User: The target is ribosome maturation factor RimP from Cytophagales.

Target sequence: MDVKAKVNELLQPYLNEDQYFVVDIQVSPSRIRAKITVLLDSDTGITIEECARISRKLGNQLEELEIFDGQPFTLEVSSPGVDEPLVLRRQYLKNVGREIEVLLNDGQTRKGKLESVGEEAIIITEKPLKKPKKNDPPIEPTEIPFAEIKKSTIQISFK

Starting minibinder: QIEYLPEDEYNVLIVRAPRKKGAVLEYYLEYGYVKIDGKKYRVPIRAYVIEEDENGEPKLREISLEEAEKLQ

In silico complex, binder last:
């Protein structure tokens, strides 16, 4: 049985007409105790009560199906942390206005304010970072296609 | 040097449910972020169990992190 695919299938009715969305499903097989982790989010932020409701329903179904041959397992249902890379367009959308760090496929890093999210790309306004090379254009918003992005994370300030 | 993120909106909320046939105890952890020597880490900061009051309504009870560890 493809556990990740089954978990995704079972989750769909609980997403409440697309109110919640799945960010990731992780299955960690173990000879001692397997673990299933579901990362969920919503456009307004997911609450602990919502995570608990989904955990109960999903967990009960997984037990009825005798996932892992009826052996004990750990189910986690969680919000994504700010340290988790942005993967879905909806995640980028909820973070418009925040500082973002973008690692490109070529290894370059771009850092700036996330201005907007299009169908195929994001727009950021980079901060002046380095001494400009001769003939560099003025700092203006730049478009970064999703296809060129290896990893994006939100930048936050610590006290 | 240890620094904590000041805003709760960035805390990670994890409902963890050890699933064993006929026995389910739900608890959740609140993780905050700390920066140690320039690197970010998640640390558990609070833990709760889900209980029912006398009327059958759900109620969260804060427990120690040590107690939460024993529930795994």
């Amino acid at each position: 049985m493809d556990v990740k695919a089954k978990v995704n299938e079972l989750l769909q009715p609980y997403l409440n007409e697309d109110q919640y969305f799945v960010v990731d499903i992780q299955v960690s097989p173990s000879r001692i105790r397997a673990k299933i982790t579901v990362l969920l989010d919503s456009d307004t932020g997911i609450t602990i009560e919502e995570c608990a409701r989904i955990s109960r329903k999903l967990g009960n179904q997984l037990e009825e199906l005798e996932i892992f041959d009826g052996q004990p397992f750990t189910l986690e249902v969680s919000s994504p942390g700010v340290d988790e890379p942005l993967v879905l367009r909806r995640q980028y959308l909820k973070n418009v206005g925040r500082e973002i760090e973008v690692l490109l496929n070529d290894g370059q890093t771009r850092k700036g304010k996330l201005e907007s999210v299009g169908e195929e790309a994001i727009i950021i306004t980079e901060k002046p970072l380095k001494k400009p090379k001769k003939n560099d254009p003025p700092i203006e918003p730049t478009e970064i296609p999703f296809a060129e992005i290896k990893k994006s994370t939100i930048q936050i300030s610590f006290k | 040097q240890i620094e904590y993120l000041p805003e709760d909106e960035y805390n990670v909320l994890i409902v963890r449910a050890p699933r064993k046939k006929g026995a389910v105890l739900e608890y959740y952890l609140e993780y905050g972020y700390v920066k140690i020597d320039g690197k970010k880490y998640r640390v558990p900061i609070r833990a709760y169990v889900i209980e029912e009051d006398e009327n059958g309504e759900p109620k969260l009870r804060e427990i120690s992190l040590e107690e939460a560890e024993k529930l795994q």

All structures and binding outcomes here are computed predictions, untested by experiment.

What does P18I do in the binder's second strand?

Expert: Predicted binding is stronger, and P18I enters the parent sequence, the best design so far. Proline only grazes target R33, F73 and T74, whereas isoleucine rests against R33. Binder K20 also gains contact with target P72, and binder P58 with target R56. Isoleucine generally suits a strand better than proline, which may contribute.

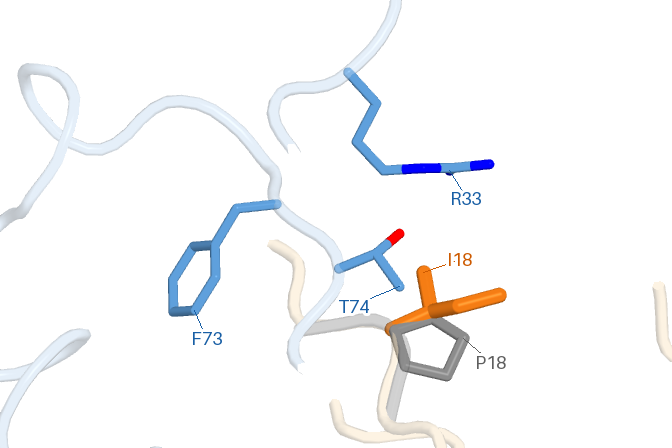
P18I, with the old side chain in gray, the new one in orange and target R33, F73 and T74 in blue. In every panel, a dashed line is a polar contact in that particular model; some don't hold up in repeat predictions, and the text doesn't count them.

User: What about Y33R, in the third strand?

Expert: It weakens predicted binding, so Y33 stays. Tyrosine lies against target V82, D83 and F158, and hydrogen bonds to D83 and the V82 backbone. Arginine still touches D83 and F158 and forms a salt bridge with D83, but loses V82. The charge pair apparently cannot make up for the ring and its hydroxyl.

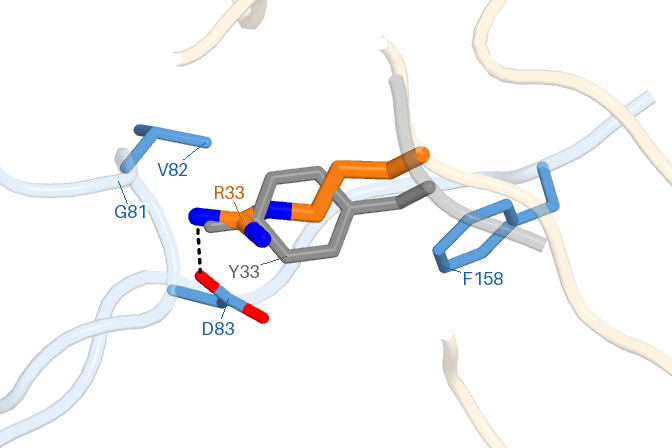
Y33R beside target G81, V82, D83 and F158.

User: How does R19V fare in the second strand?

Expert: Predicted binding is weaker, and the replacement is dropped. Arginine reaches a target helix, forming a salt bridge with E63 and hydrogen bonds with N60 and the G59 backbone. Valine keeps the backbone pairing with target F73 and touches E63, but is too short and nonpolar to make those side-chain bonds, a likely reason for the decline. Binder Y4 also loses its backbone bond to target K159.

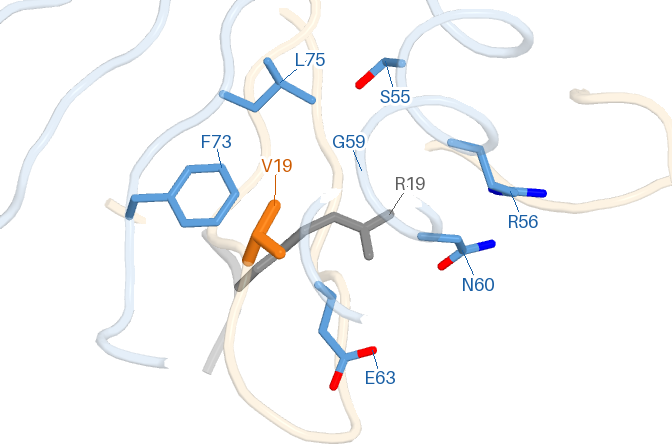
R19V with target G59, N60, E63 and F73.

User: And L5W, in the loop after the first strand?

Expert: This step gives weaker predicted binding and is not kept. Leucine contacts target I156 and F158, while tryptophan contacts V82 and I156. The backbone bond between binder Y4 and target K159 disappears too, suggesting that the bulky ring disturbs the fit along the target's C-terminal end.

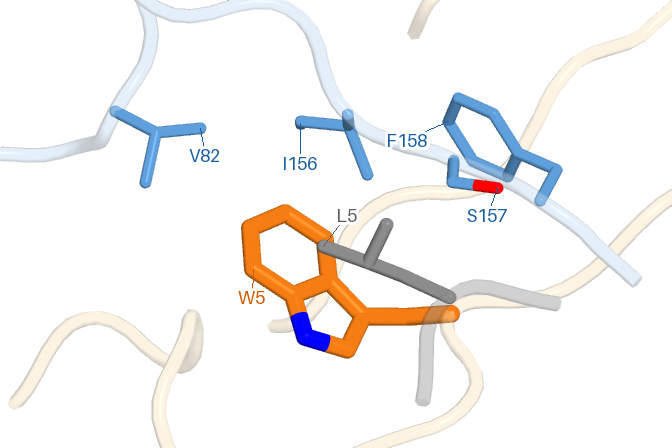
L5W near target V82, I156, S157 and F158.

User: What happens with L5A at the same position?

Expert: Predicted binding becomes stronger, and L5A joins the parent sequence. Alanine gives up target I156 but keeps F158. Binder Y10 gains a hydrogen bond to the target's S157 backbone, though binder P58 leaves target R56. Together with the tryptophan result, this suggests that a small side chain lets the loop settle better.

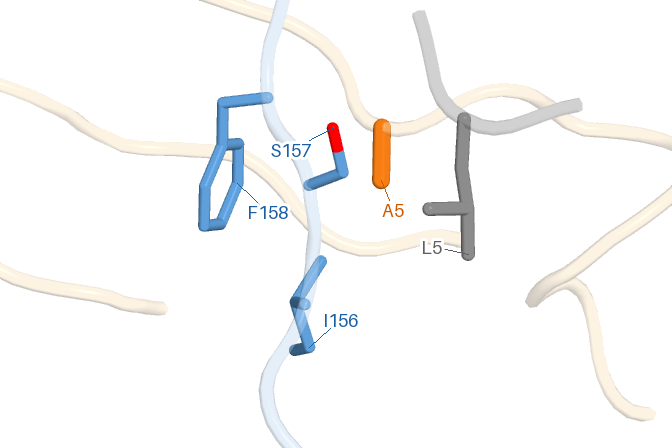
L5A near target I156, S157 and F158.

User: What does R19K do in the second strand?

Expert: The result is weaker predicted binding, so R19 remains. Lysine retains the charge and the backbone pairing with target F73, yet loses the E63 salt bridge and the hydrogen bonds to N60 and the R56 and G59 backbones. Since valine also falls short, this pose seems to need arginine's reach and its several hydrogen bond donors.

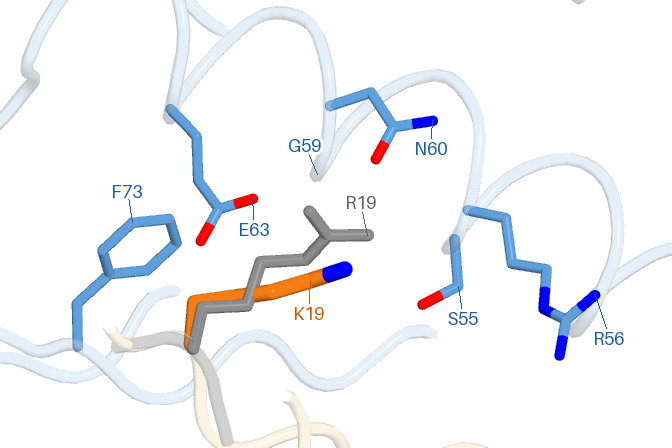
R19K with target R56, G59, N60, E63 and F73.

User: How about Y28M, in the third strand?

Expert: Predicted binding is about the same, and the parent sequence stands. Tyrosine and methionine both lean on target I48, so that contact does not appear to require an aromatic ring.

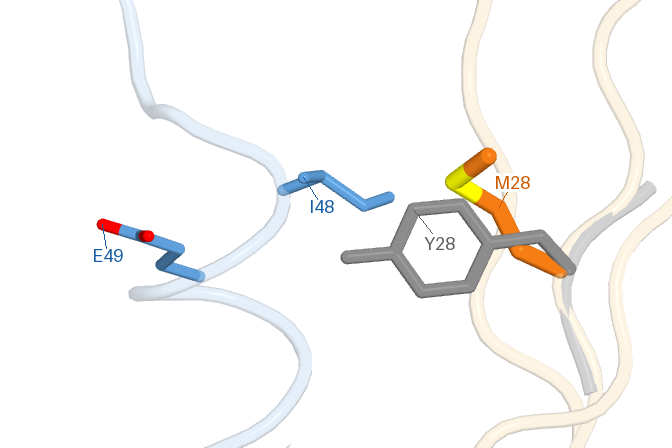
Y28M beside target I48 and E49.

User: And L13R, in the second strand?

Expert: There is little change in predicted binding, so L13 stays. Both residues contact target I48, arginine presumably through the nonpolar part of its side chain. Backbone hydrogen bonds to target S79 appear, but leucine makes these in the starting design too, so they are not specific to arginine.

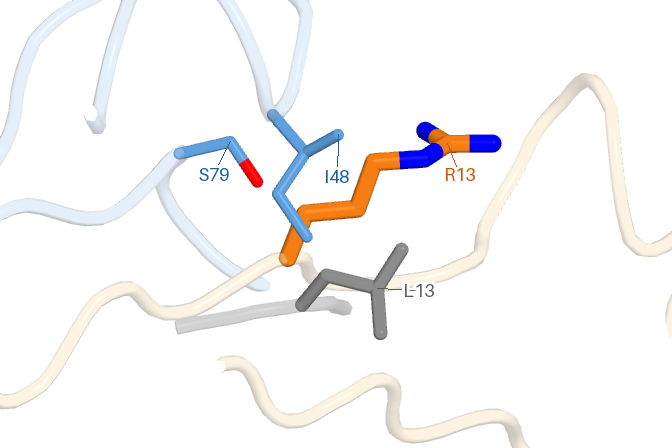
L13R with target I48 and S79.

User: What comes of Y28G, in the third strand?

Expert: It makes predicted binding stronger and is carried forward. Glycine loses tyrosine's contact with target I48 and makes no lasting one of its own. However, binder Y48 now meets target I48, binder I50 meets target A52, and the backbone of binder E51 bonds to target R56. The contacts of binder Y10 with target S157 and binder R19 with target N60 are lost. Removing bulk, which methionine largely preserves, may let the fourth strand approach the target helix.

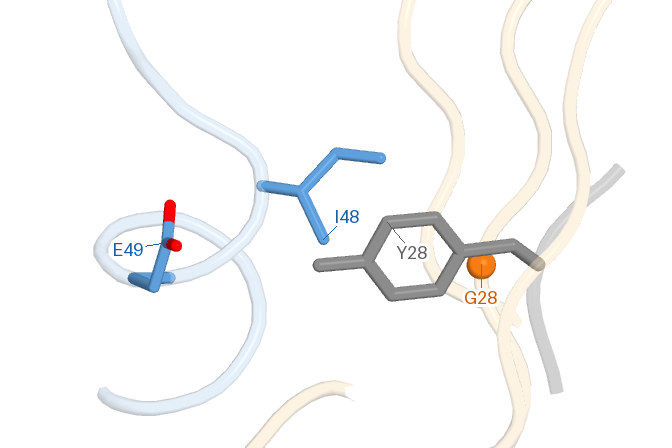
Y28G beside target I48 and E49.

User: What about reversing a charge in the second strand with R16E?

Expert: Predicted binding holds roughly level, and R16 is retained. Arginine forms a salt bridge with target E76 while sitting near the positive K35. Glutamate pairs with K35 while sitting near the negative E76. Either charge meets one attraction and one repulsion, which plausibly explains the tie.

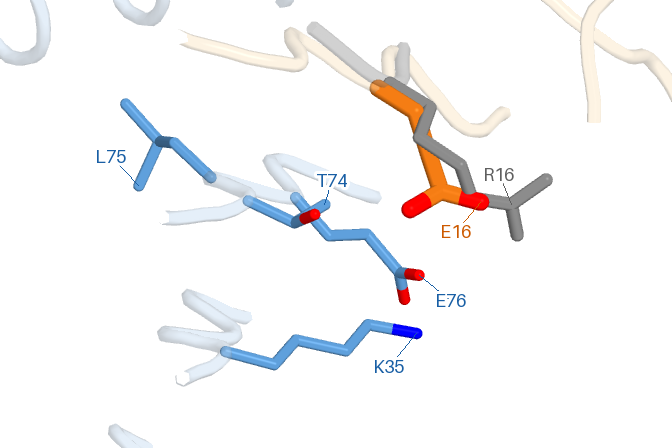
R16E with target K35, T74, L75 and E76.

User: How does the neighboring replacement V15T do?

Expert: It leaves predicted binding essentially unchanged and is not adopted. Threonine, similar in shape to valine, keeps the contacts with target C51 and A52 and the backbone pairing with V77. It adds a hydrogen bond to the V77 backbone, perhaps just offsetting the cost of burying a hydroxyl.

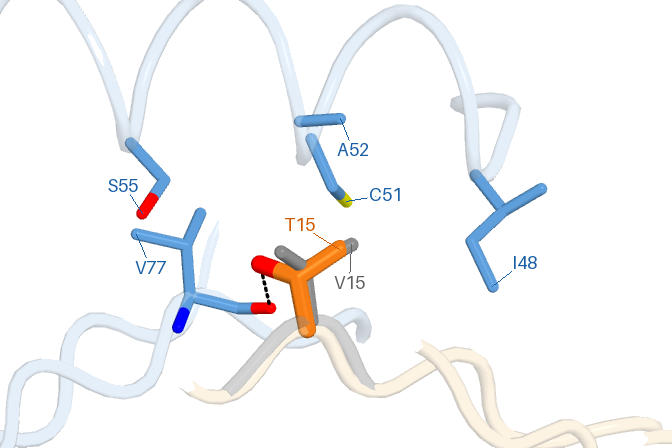
V15T among target I48, C51, A52, S55 and V77.

User: And L29E, in the third strand?

Expert: Predicted binding is much the same, so L29 stays. Both side chains merely brush target I48, which probably leaves the interface insensitive to the new charge.

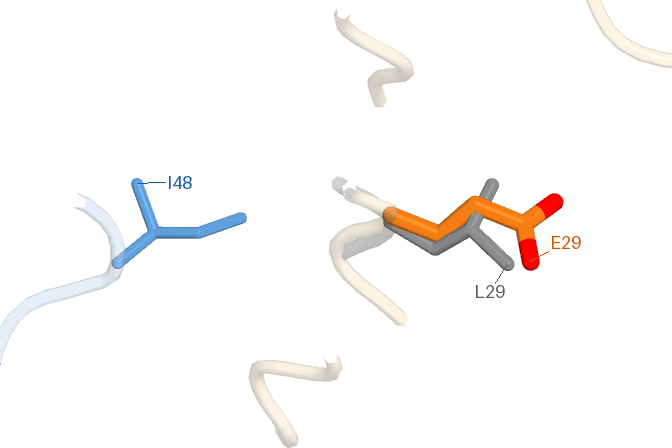
L29E near target I48.

User: What does K40R do in the fourth strand?

Expert: This step yields stronger predicted binding, and R40 enters the parent sequence. Both residues lie against target F158, but the binder shifts its pose. Binder E3 gains contact with target K159, binder P6 moves from target K159 to S157, and binder E9 trades a backbone hydrogen bond to target R98 for a salt bridge. Binder Y10 loses target V82. The local contact does not explain the gain, which may come from this wider rearrangement.

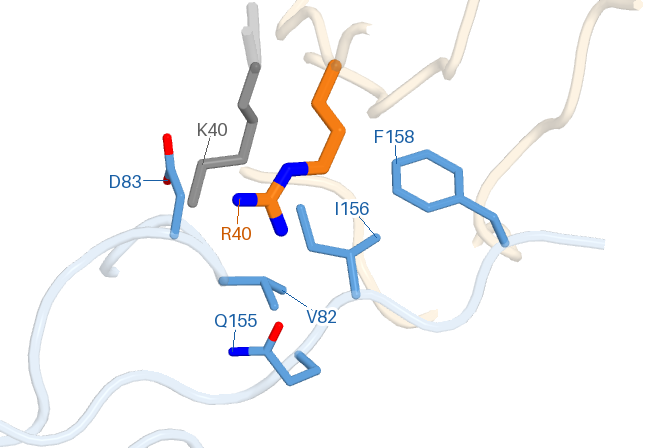
K40R with target V82, D83, Q155, I156 and F158.

User: What about L13Y, in the second strand?

Expert: Predicted binding hardly moves, and the parent sequence is unchanged. Leucine now touches target E76. With tyrosine the pose shifts, and the residue contacts target I48 while its backbone bonds to S78 and S79. Several contacts that arrive with K40R are lost, including binder E9's salt bridge to target R98, so gains and losses may cancel.

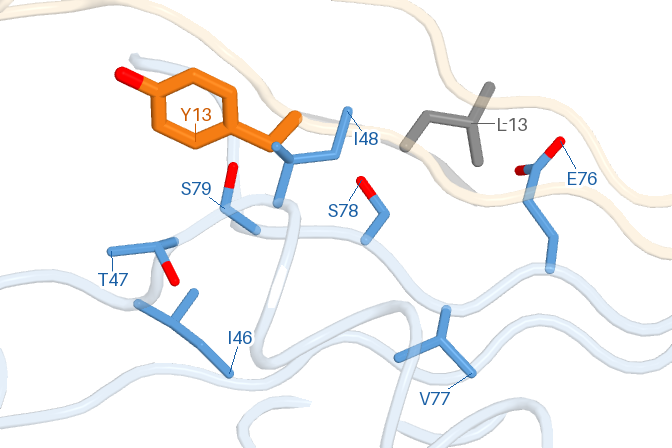
L13Y with target I48, E76, S78 and S79.

User: How does R40Q fare in the fourth strand?

Expert: It gives comparable predicted binding, so R40 is kept. Glutamine also rests on target F158. Binder E30 gains target I48, while binder P6 and E9 lose contacts with target S157. A positive charge at binder position 40 therefore seems unnecessary.

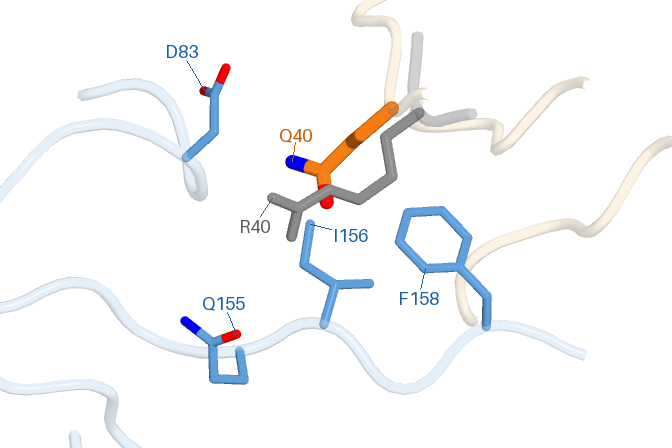
R40Q with target D83, Q155, I156 and F158.

User: And E9Y, in the loop before the second strand?

Expert: No clear difference in predicted binding emerges, and E9 remains. Glutamate forms a salt bridge with target R98 and hydrogen bonds with S157. In a shifted pose, tyrosine lies against R98 and bonds to target N95 and the K94 backbone. Binder E7 takes over the salt bridge, which may compensate.

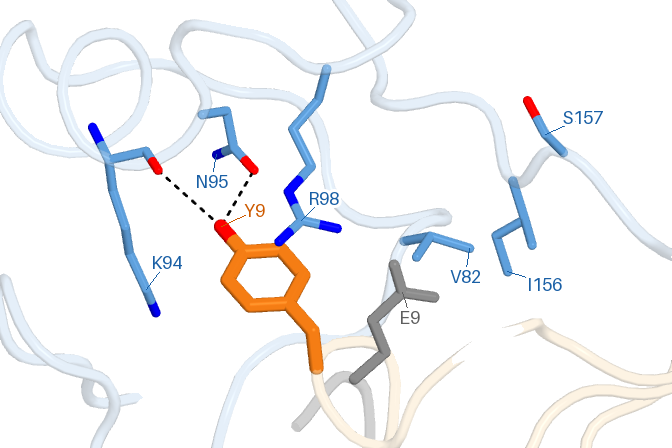
E9Y near target K94, N95, R98 and S157.

User: What does E51Q do in the fourth strand?

Expert: Predicted binding stays about level, and the replacement is not kept. In this pose either residue only skims target R56, so the charge probably contributes little.

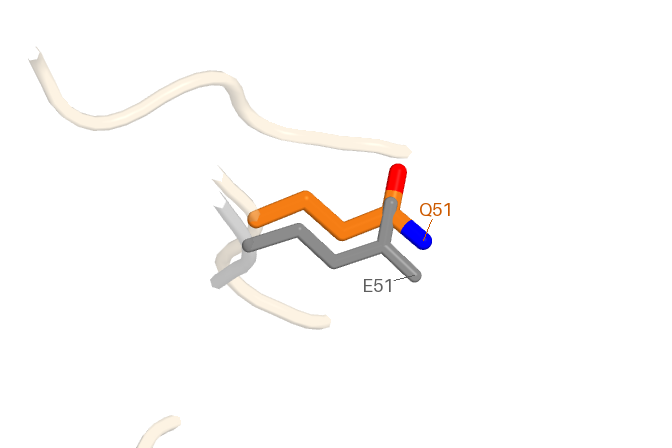
E51Q, with no target residue close enough to be drawn.

User: Which design is best overall?

Expert: The best carries L5A, P18I, Y28G and K40R: QIEYAPEDEYNVLIVRAIRKKGAVLEYGLEYGYVKIDGKRYRVPIRAYVIEEDENGEPKLREISLEEAEKLQ

Its predicted binding is far stronger than the start's, and its interface is modelled with confidence. The second strand has slipped by one residue along the target. Binder V12, I14, R16 and I18 now pair with the backbones of target S79, V77, L75 and F73, roles held at the start by binder L13, V15, A17 and R19.

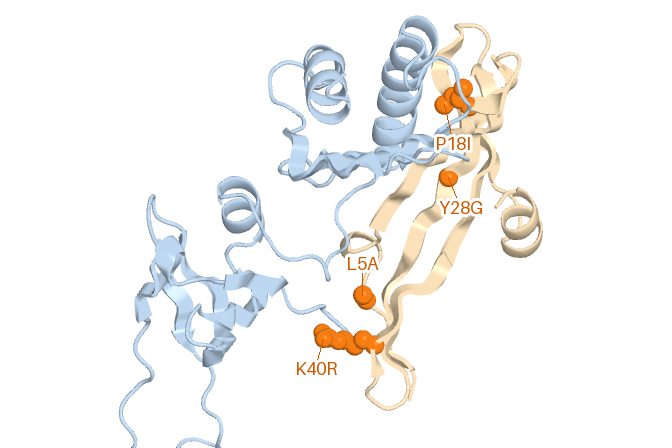
The final complex, with the target in pale blue, the binder in pale orange and side chains that differ from the start as orange spheres.

User: What does this target want from a binder?

Expert: The predictions favor a strand that pairs with the target backbone from F73 to S79, with isoleucine preferred to proline at binder position 18. Nonpolar side chains, V12 and I14 in the best design, cover the target helix around I48, C51 and A52. An arginine should reach target N60 and E63. Binder R19 does so in the earlier pose, where valine and lysine both weaken predicted binding. R16 does so in the final pose, so its earlier tolerance of glutamate may no longer hold.

They also favor tyrosine over arginine at binder position 33, against target V82, D83 and F158. Binder E3, A5, K35 and R40 gather around F158 too, with glutamine serving about as well at position 40. Binder E26 and E52 pair with target R56, and binder E9 with target R98. Bulk is best avoided at binder positions 5 and 28, where the predictions prefer alanine and glycine, probably because they leave room for other contacts.